Designing a minibinder for the small subunit of molybdopterin synthase

The target is the small subunit of molybdopterin synthase, a sulfur carrier in molybdenum cofactor biosynthesis.

Target sequence: MATVNFLGPINKKSISVTCSSLKELKEFLSEDKDLKEWLSLCAVAVNDKIVSSLDIKLKDDDVVNLLPPVSGG

Starting binder, 86 residues: SLLSDKDKKKALKYARIALIYLALAGKRKKMKKFLSKIFGLSDDEFDDMTKDADTEIAEFLKNASDAELEVFEAWKRVIPKSIADQ

The site is a largely hydrophobic surface formed by target L7, A43, I50, L67 and P68 to V70, with exposed backbone and the charged target pair D48 and K49 alongside. The binder meets it through its opening loop, helix 1 and especially helix 5. Every structure and binding outcome here is computed, not measured.

Each trial makes several swaps in the incumbent, the best design so far. Target residues are marked as such; all others are the binder's.

Problem: K8 in helix 1 rests against target S52, and A74 in helix 5 grazes target L7 and L67. What happens with K8->Y and A74->W?

Solution: The pair scores far below the start, which remains the incumbent. No reliable pose emerges; perhaps one ring or both cannot fit.

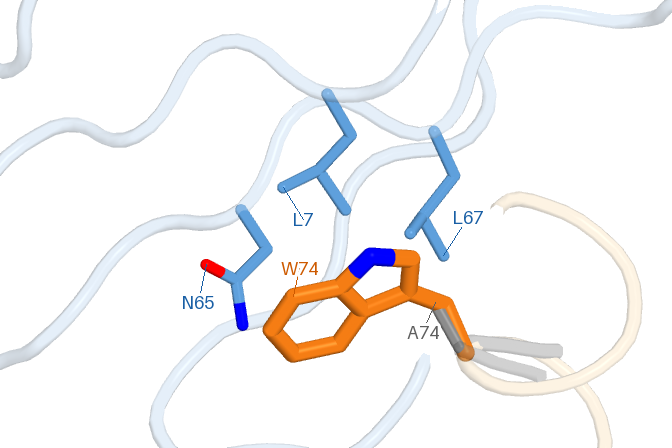
A74->W near target L7, N65 and L67, with the old side chain gray, the new orange and target residues blue. Each close-up shows one of several predicted models, with close polar atoms joined by dashes; the text follows the consensus of the predictions, so the two can differ.

Problem: Y14 touches target P69 and shares a backbone hydrogen bond with target V70, L19 has no lasting contact, and A67 meets target G8. How do Y14->A, L19->I and A67->D fare?

Solution: They are predicted to be advantageous and are kept. The binder shifts, D67 covers target G8 and P9, and I38 reaches target I50. Neither A14 nor I19 holds a steady contact. The new seating may be responsible, but no single swap can be credited.

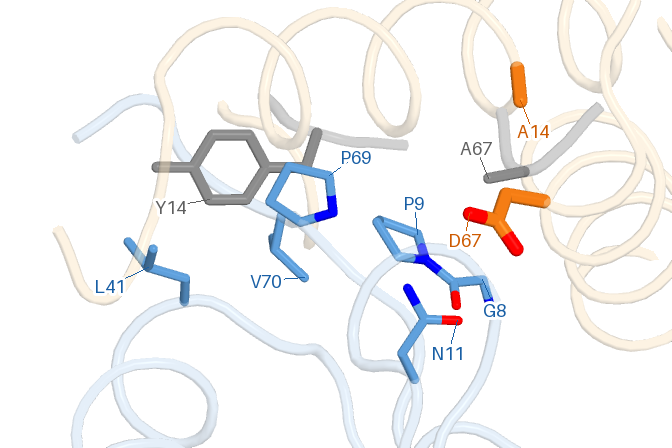
A67->D and Y14->A with target G8, P9, P69 and V70.

Problem: F39 in helix 2 brushes target P69 and V70. In helix 5, K81 forms a salt bridge with target D48, and S82 hydrogen-bonds to the backbone of target I50. What of F39->V, K81->H and S82->I?

Solution: The calculation strongly disfavors them and finds no convincing pose. Histidine is mostly neutral and isoleucine has no hydroxyl, so both polar links are probably compromised.

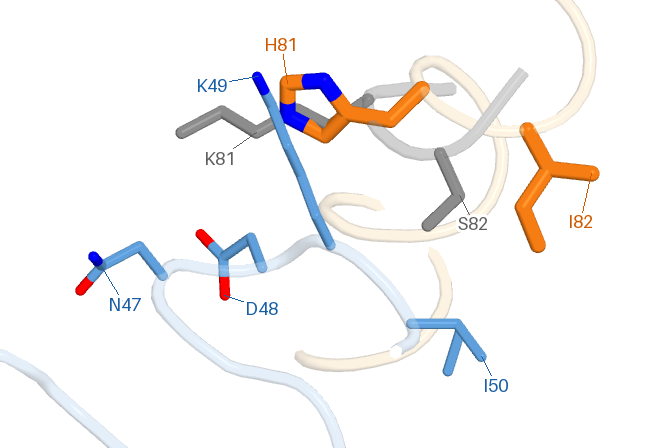
K81->H and S82->I beside target D48 and I50.

Problem: E70 hydrogen-bonds to the backbone of target G8, A74 touches target L67, and K81 pairs with target D48. Where do E70->Y, A74->F and K81->R lead?

Solution: The design scores below the incumbent. Y70 meets target P9 without the hydrogen bond, F74 touches target N65 and L67, and R81 keeps the bridge. The rings may displace helix 5, since W75 leaves target A43 and V78 leaves target A45.

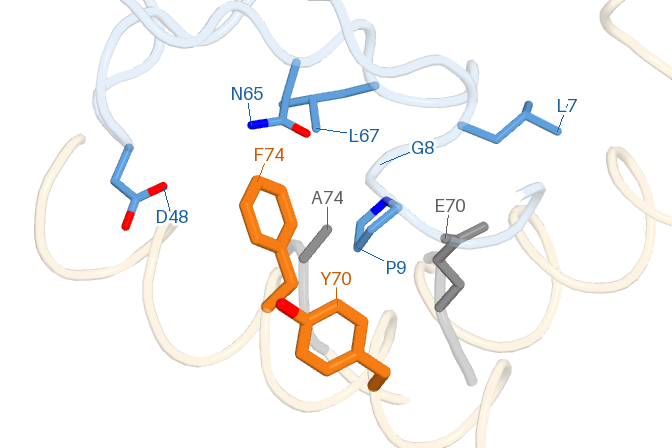
A74->F and E70->Y with target G8, P9, N65 and L67.

Problem: D7 in helix 1 grazes target P9 and W38, D67 covers target G8 and P9, and V71 meets target P68. What do D7->I, D67->Q and V71->Y do?

Solution: They are expected to hurt. I7 reaches target P9, and Y71 packs broadly and bonds to the backbone of target P68. However, Q67 nearly disengages, E70 loses its hydrogen bond and W75 leaves target A43, which may outweigh the gains.

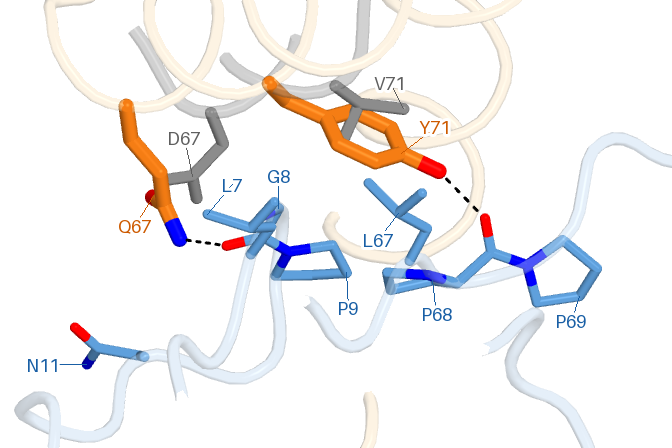
V71->Y and D67->Q among target L7, G8, P9 and P68.

Problem: K81 pairs with target D48, S82 bonds to target I50, and D85 in the closing loop pairs with target K49. How about K81->R, S82->V and D85->Y?

Solution: These are predicted to be very damaging, leaving no dependable pose. Arginine preserves the charge, so the lost hydroxyl at 82 or acid at 85 is the likelier cause.

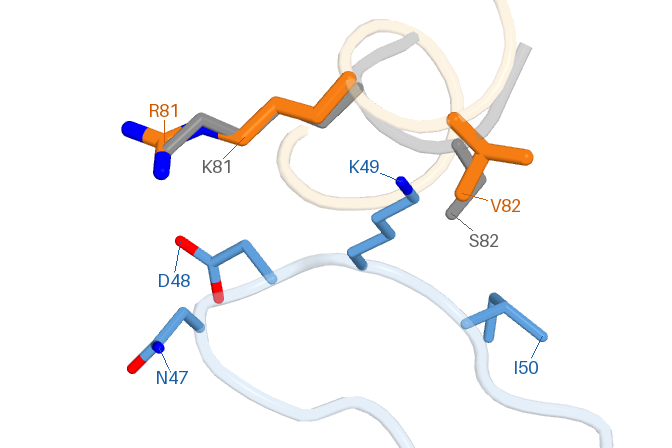
S82->V and K81->R beside target D48, K49 and I50.

Problem: D7 skims target P9 and W38, E70 bonds to target G8, and R77 in helix 5 forms a salt bridge with target D48. What follows from D7->L, E70->T and R77->Y?

Solution: The variant scores far below the incumbent and cannot be placed confidently. Threonine may be too short for the backbone bond, and tyrosine lacks the charge for a bridge.

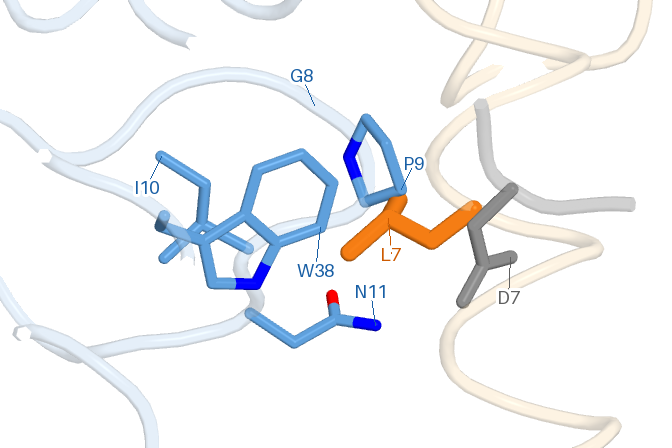
D7->L, overlaid on the earlier pose, near target P9 and W38.

Problem: L2 in the opening loop touches target E37, I20 has no stable partner, and S82 bonds to target I50. What comes of L2->Y, I20->N and S82->T?

Solution: The calculation favors this set, which becomes the incumbent. Y2 lies against target A43, V44 and S52 and hydrogen-bonds to the backbone of target V44, plausibly anchoring the loop. T82 retains a hydroxyl and its bond, while N20 stays unengaged.

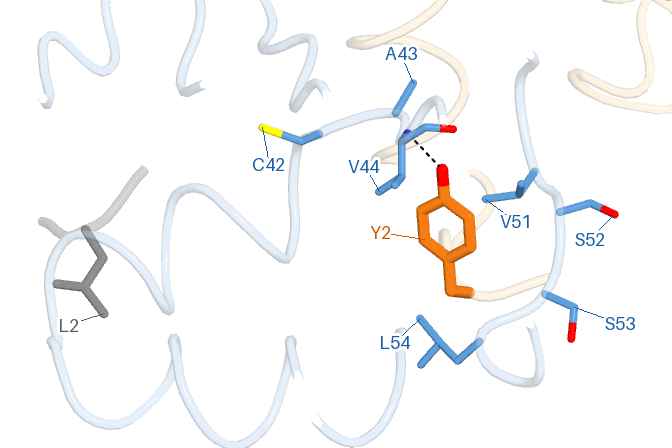
L2->Y near target A43, V44 and S52, with the old binder overlaid on the new pose.

Problem: A23 in helix 1 and E56 in helix 4 lack steady contacts, while E68 in helix 5 leans on target V70. How do A23->V, E56->D and E68->Q compare?

Solution: They score below the incumbent. Q68 only brushes target V70 and S71, and F34 and I38 leave target I50. V23 and D56 remain unengaged, so any effect of theirs is presumably indirect.

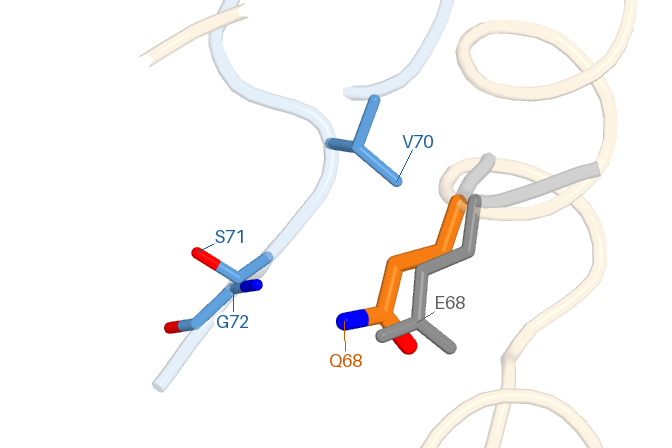
E68->Q beside target V70, S71 and G72.

Problem: D67 meets target G8 and P9, E68 touches target V70, and K81 pairs with target D48. What should we expect from D67->L, E68->K and K81->Q?

Solution: They are expected to hurt badly, and no clear pose results. Losing the bridge at 81 could contribute, as could removing both acids from the start of helix 5.

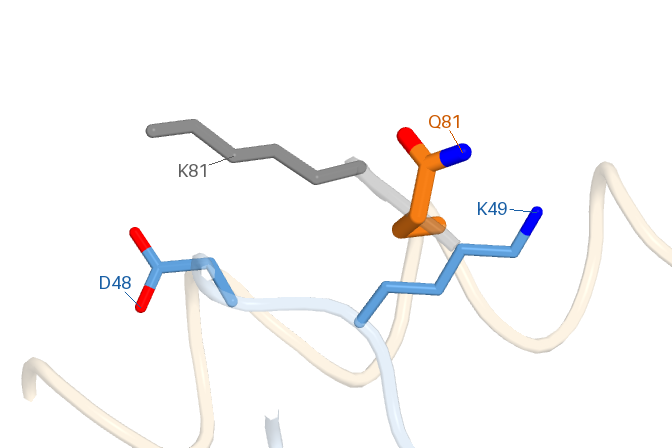
K81->Q beside target D48 and K49.

Problem: A14 now touches target P69, W75 in helix 5 spans target A43, I50 and L67, and K81 pairs with target D48. What about A14->V, W75->M and K81->R?

Solution: The set is strongly disfavored by the calculation. V14 touches target L67 through P69 and R81 holds the bridge, but M75 reaches only target L67, and Y2 loses its bond to target V44. Methionine probably cannot replace the broad indole ring.

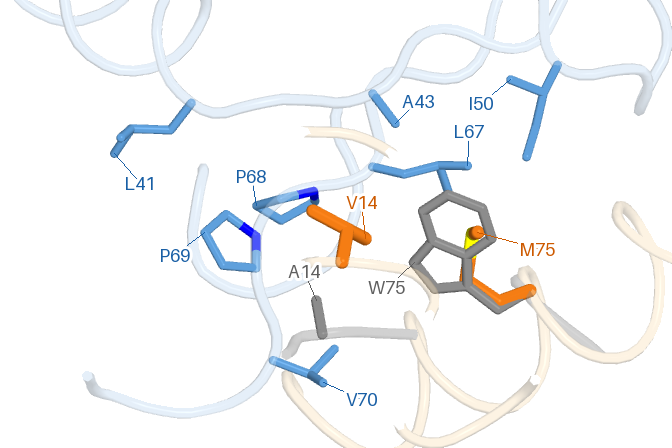
A14->V and W75->M with target A43, I50, L67 and P69.

Problem: Y2 bonds to target V44, V71 contacts target L7, P68 and V70, and T82 bonds to target I50. How do Y2->F, V71->T and T82->S fare?

Solution: They are predicted to be damaging. F2 finds other neighbors, including target L39 and L54, but has no hydroxyl to bond with, and T71 retains only target V70. S82 keeps its bond, so suspicion falls mainly on the other swaps.

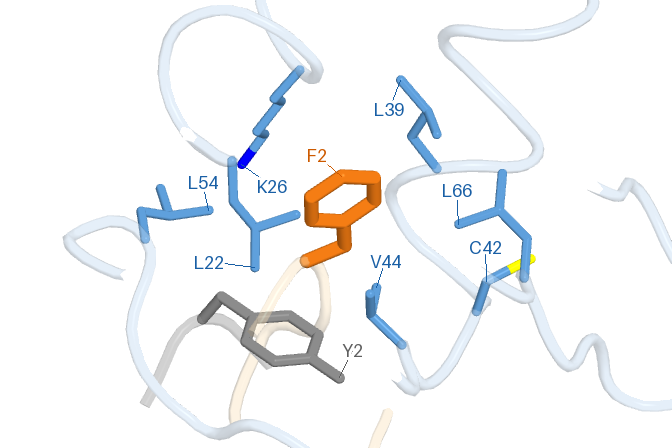
Y2->F near target L39, V44 and L54, with the old binder overlaid on the new pose.

Problem: Y2 and T82 bond to the backbone at target V44 and I50, and R77 pairs with target D48. What happens with Y2->W, R77->K and T82->F?

Solution: The result scores far below the incumbent, with no trustworthy pose. Lysine stays positive, so replacing two hydroxyl-bearing residues with bulkier ones seems the likelier trouble.

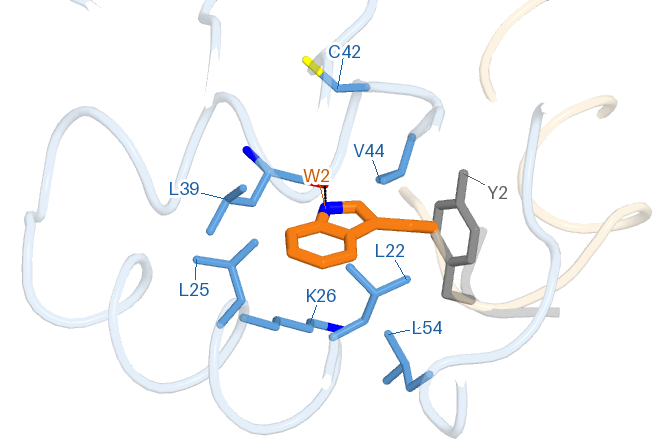
Y2->W near target L39, C42, V44 and L54.

Problem: In helix 1, D7 grazes target S40 and L41, and A11 just reaches target L41. K81 pairs with target D48. Where do D7->A, A11->L and K81->R lead?

Solution: They are expected to help and are carried forward. A7 settles against target L41, L11 spreads over target L41 to A43, P68 and P69, and R81 keeps the bridge. Leucine plausibly fills hydrophobic space that alanine leaves empty, though its effect is not isolated.

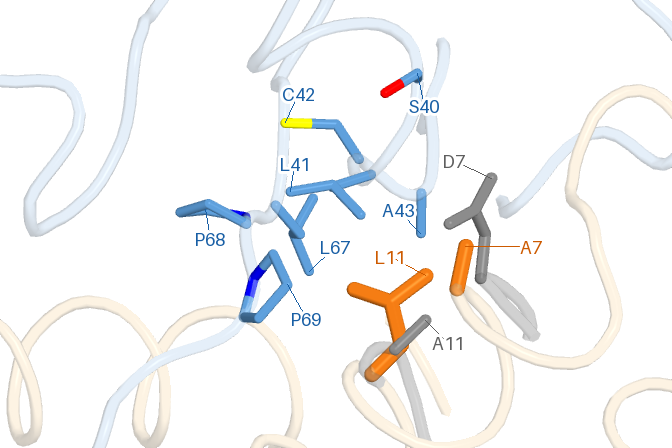
A11->L and D7->A among target L41, A43, P68 and P69.

Problem: L11 covers that patch, A14 touches target P69, and R81 pairs with target D48. What do L11->V, A14->E and R81->Y bring?

Solution: The calculation disfavors them. E14 gains a hydrogen bond to the backbone of target V70, but V11 makes only glancing contacts and Y81 meets target D48 without a bridge. Lost packing and charge pairing probably outweigh the new bond.

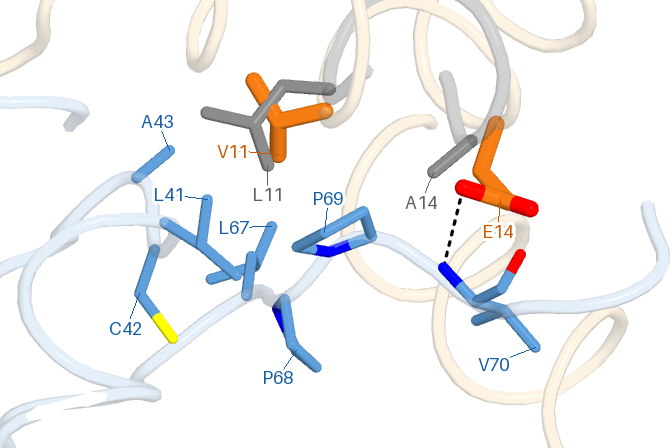
L11->V and A14->E with target L41, A43, P69 and V70.

Problem: A14 rests on target P69, and V78 in helix 5 on target D48 and I50. What of A14->I and V78->I?

Solution: The pair scores above the incumbent and replaces it. I14 moves to target V70, while I78 adds target A45, K49 and L67 to its neighbors. Modestly larger aliphatic side chains likely fit this surface more closely.

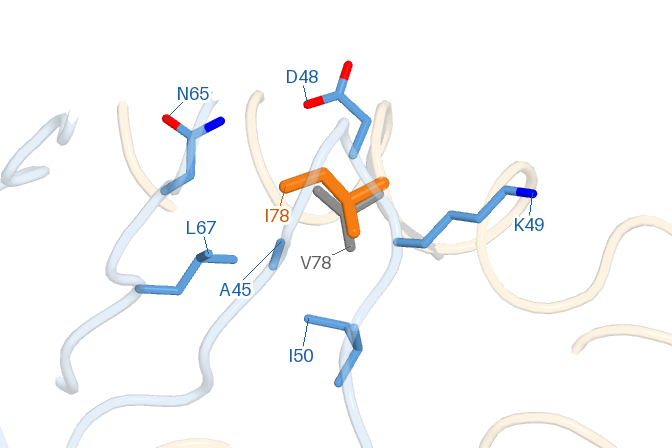
V78->I among target A45, D48, K49, I50 and L67.

Problem: L3 in the opening loop touches target A43, W75 spans target A43, I50 and L67, and T82 bonds to target I50. How about L3->E, W75->L and T82->V?

Solution: They are predicted to be severely damaging, and no reliable pose appears. A charge beside hydrophobic surface, a lost ring and a missing hydroxyl could each contribute.

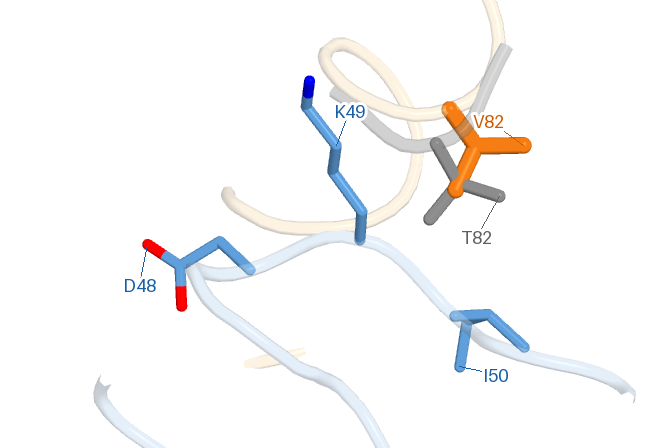
T82->V beside target D48, K49 and I50.

Problem: In helix 1, K10 touches target P69 and K13 touches target G73. I38 in helix 2 meets target I50. What follows from K10->M, K13->L and I38->L?

Solution: The design scores far below the incumbent. M10 adds target L41, L13 disengages, and L38 stays on target I50. These small contact changes do not explain so large a drop.

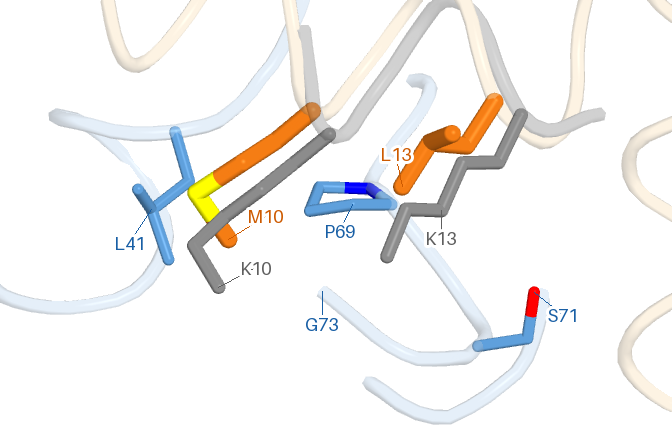
K10->M and K13->L near target L41, P69 and G73.

Problem: W75 covers target A43, I50 and L67, and T82 both touches and bonds to target I50. What comes of W75->D and T82->E?

Solution: The calculation heavily disfavors them and yields no convincing pose. Burying acids against hydrophobic residues is probably costly, and nearby target D48 may repel them.

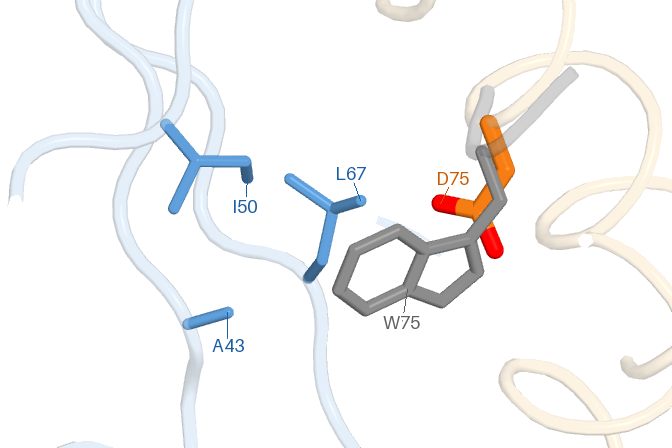
W75->D, overlaid on the earlier pose, with target A43, I50 and L67.

The best design is therefore the incumbent formed by A14->I and V78->I, and it scores far above the start. Altogether it carries L2->Y, D7->A, A11->L, Y14->I, L19->I, I20->N, A67->D, V78->I, K81->R and S82->T.

Final sequence: SYLSDKAKKKLLKIARIAINYLALAGKRKKMKKFLSKIFGLSDDEFDDMTKDADTEIAEFLKNASDDELEVFEAWKRIIPRTIADQ

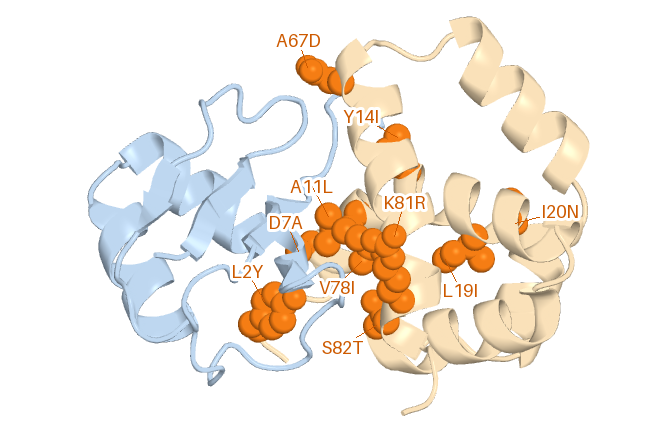
The final complex, with the target pale blue, the binder pale orange and side chains that differ from the start as orange spheres.

What, then, does this target want? The predictions favor a fitted hydrophobic center: tryptophan at 75 across target A43, I50 and L67, isoleucine at 78 beside it, and valine at 71. From helix 1, they favor leucine at 11 and isoleucine at 14 along target P68 to V70. Around this center they favor hydrogen bonds to the target's backbone, from tyrosine at 2, glutamate at 70 and threonine or serine at 82, together with positive charges at 77 and 81 facing target D48.

The predictions disfavor designs that replace W75, remove the hydroxyl at 82 or 2, neutralize 77 or 81, or put aromatic rings at 71 or 74. Because the swaps come in groups, each preference is an inference. Extra contacts alone are a poor guide, since several lower-scoring designs gain them while giving up an existing anchor.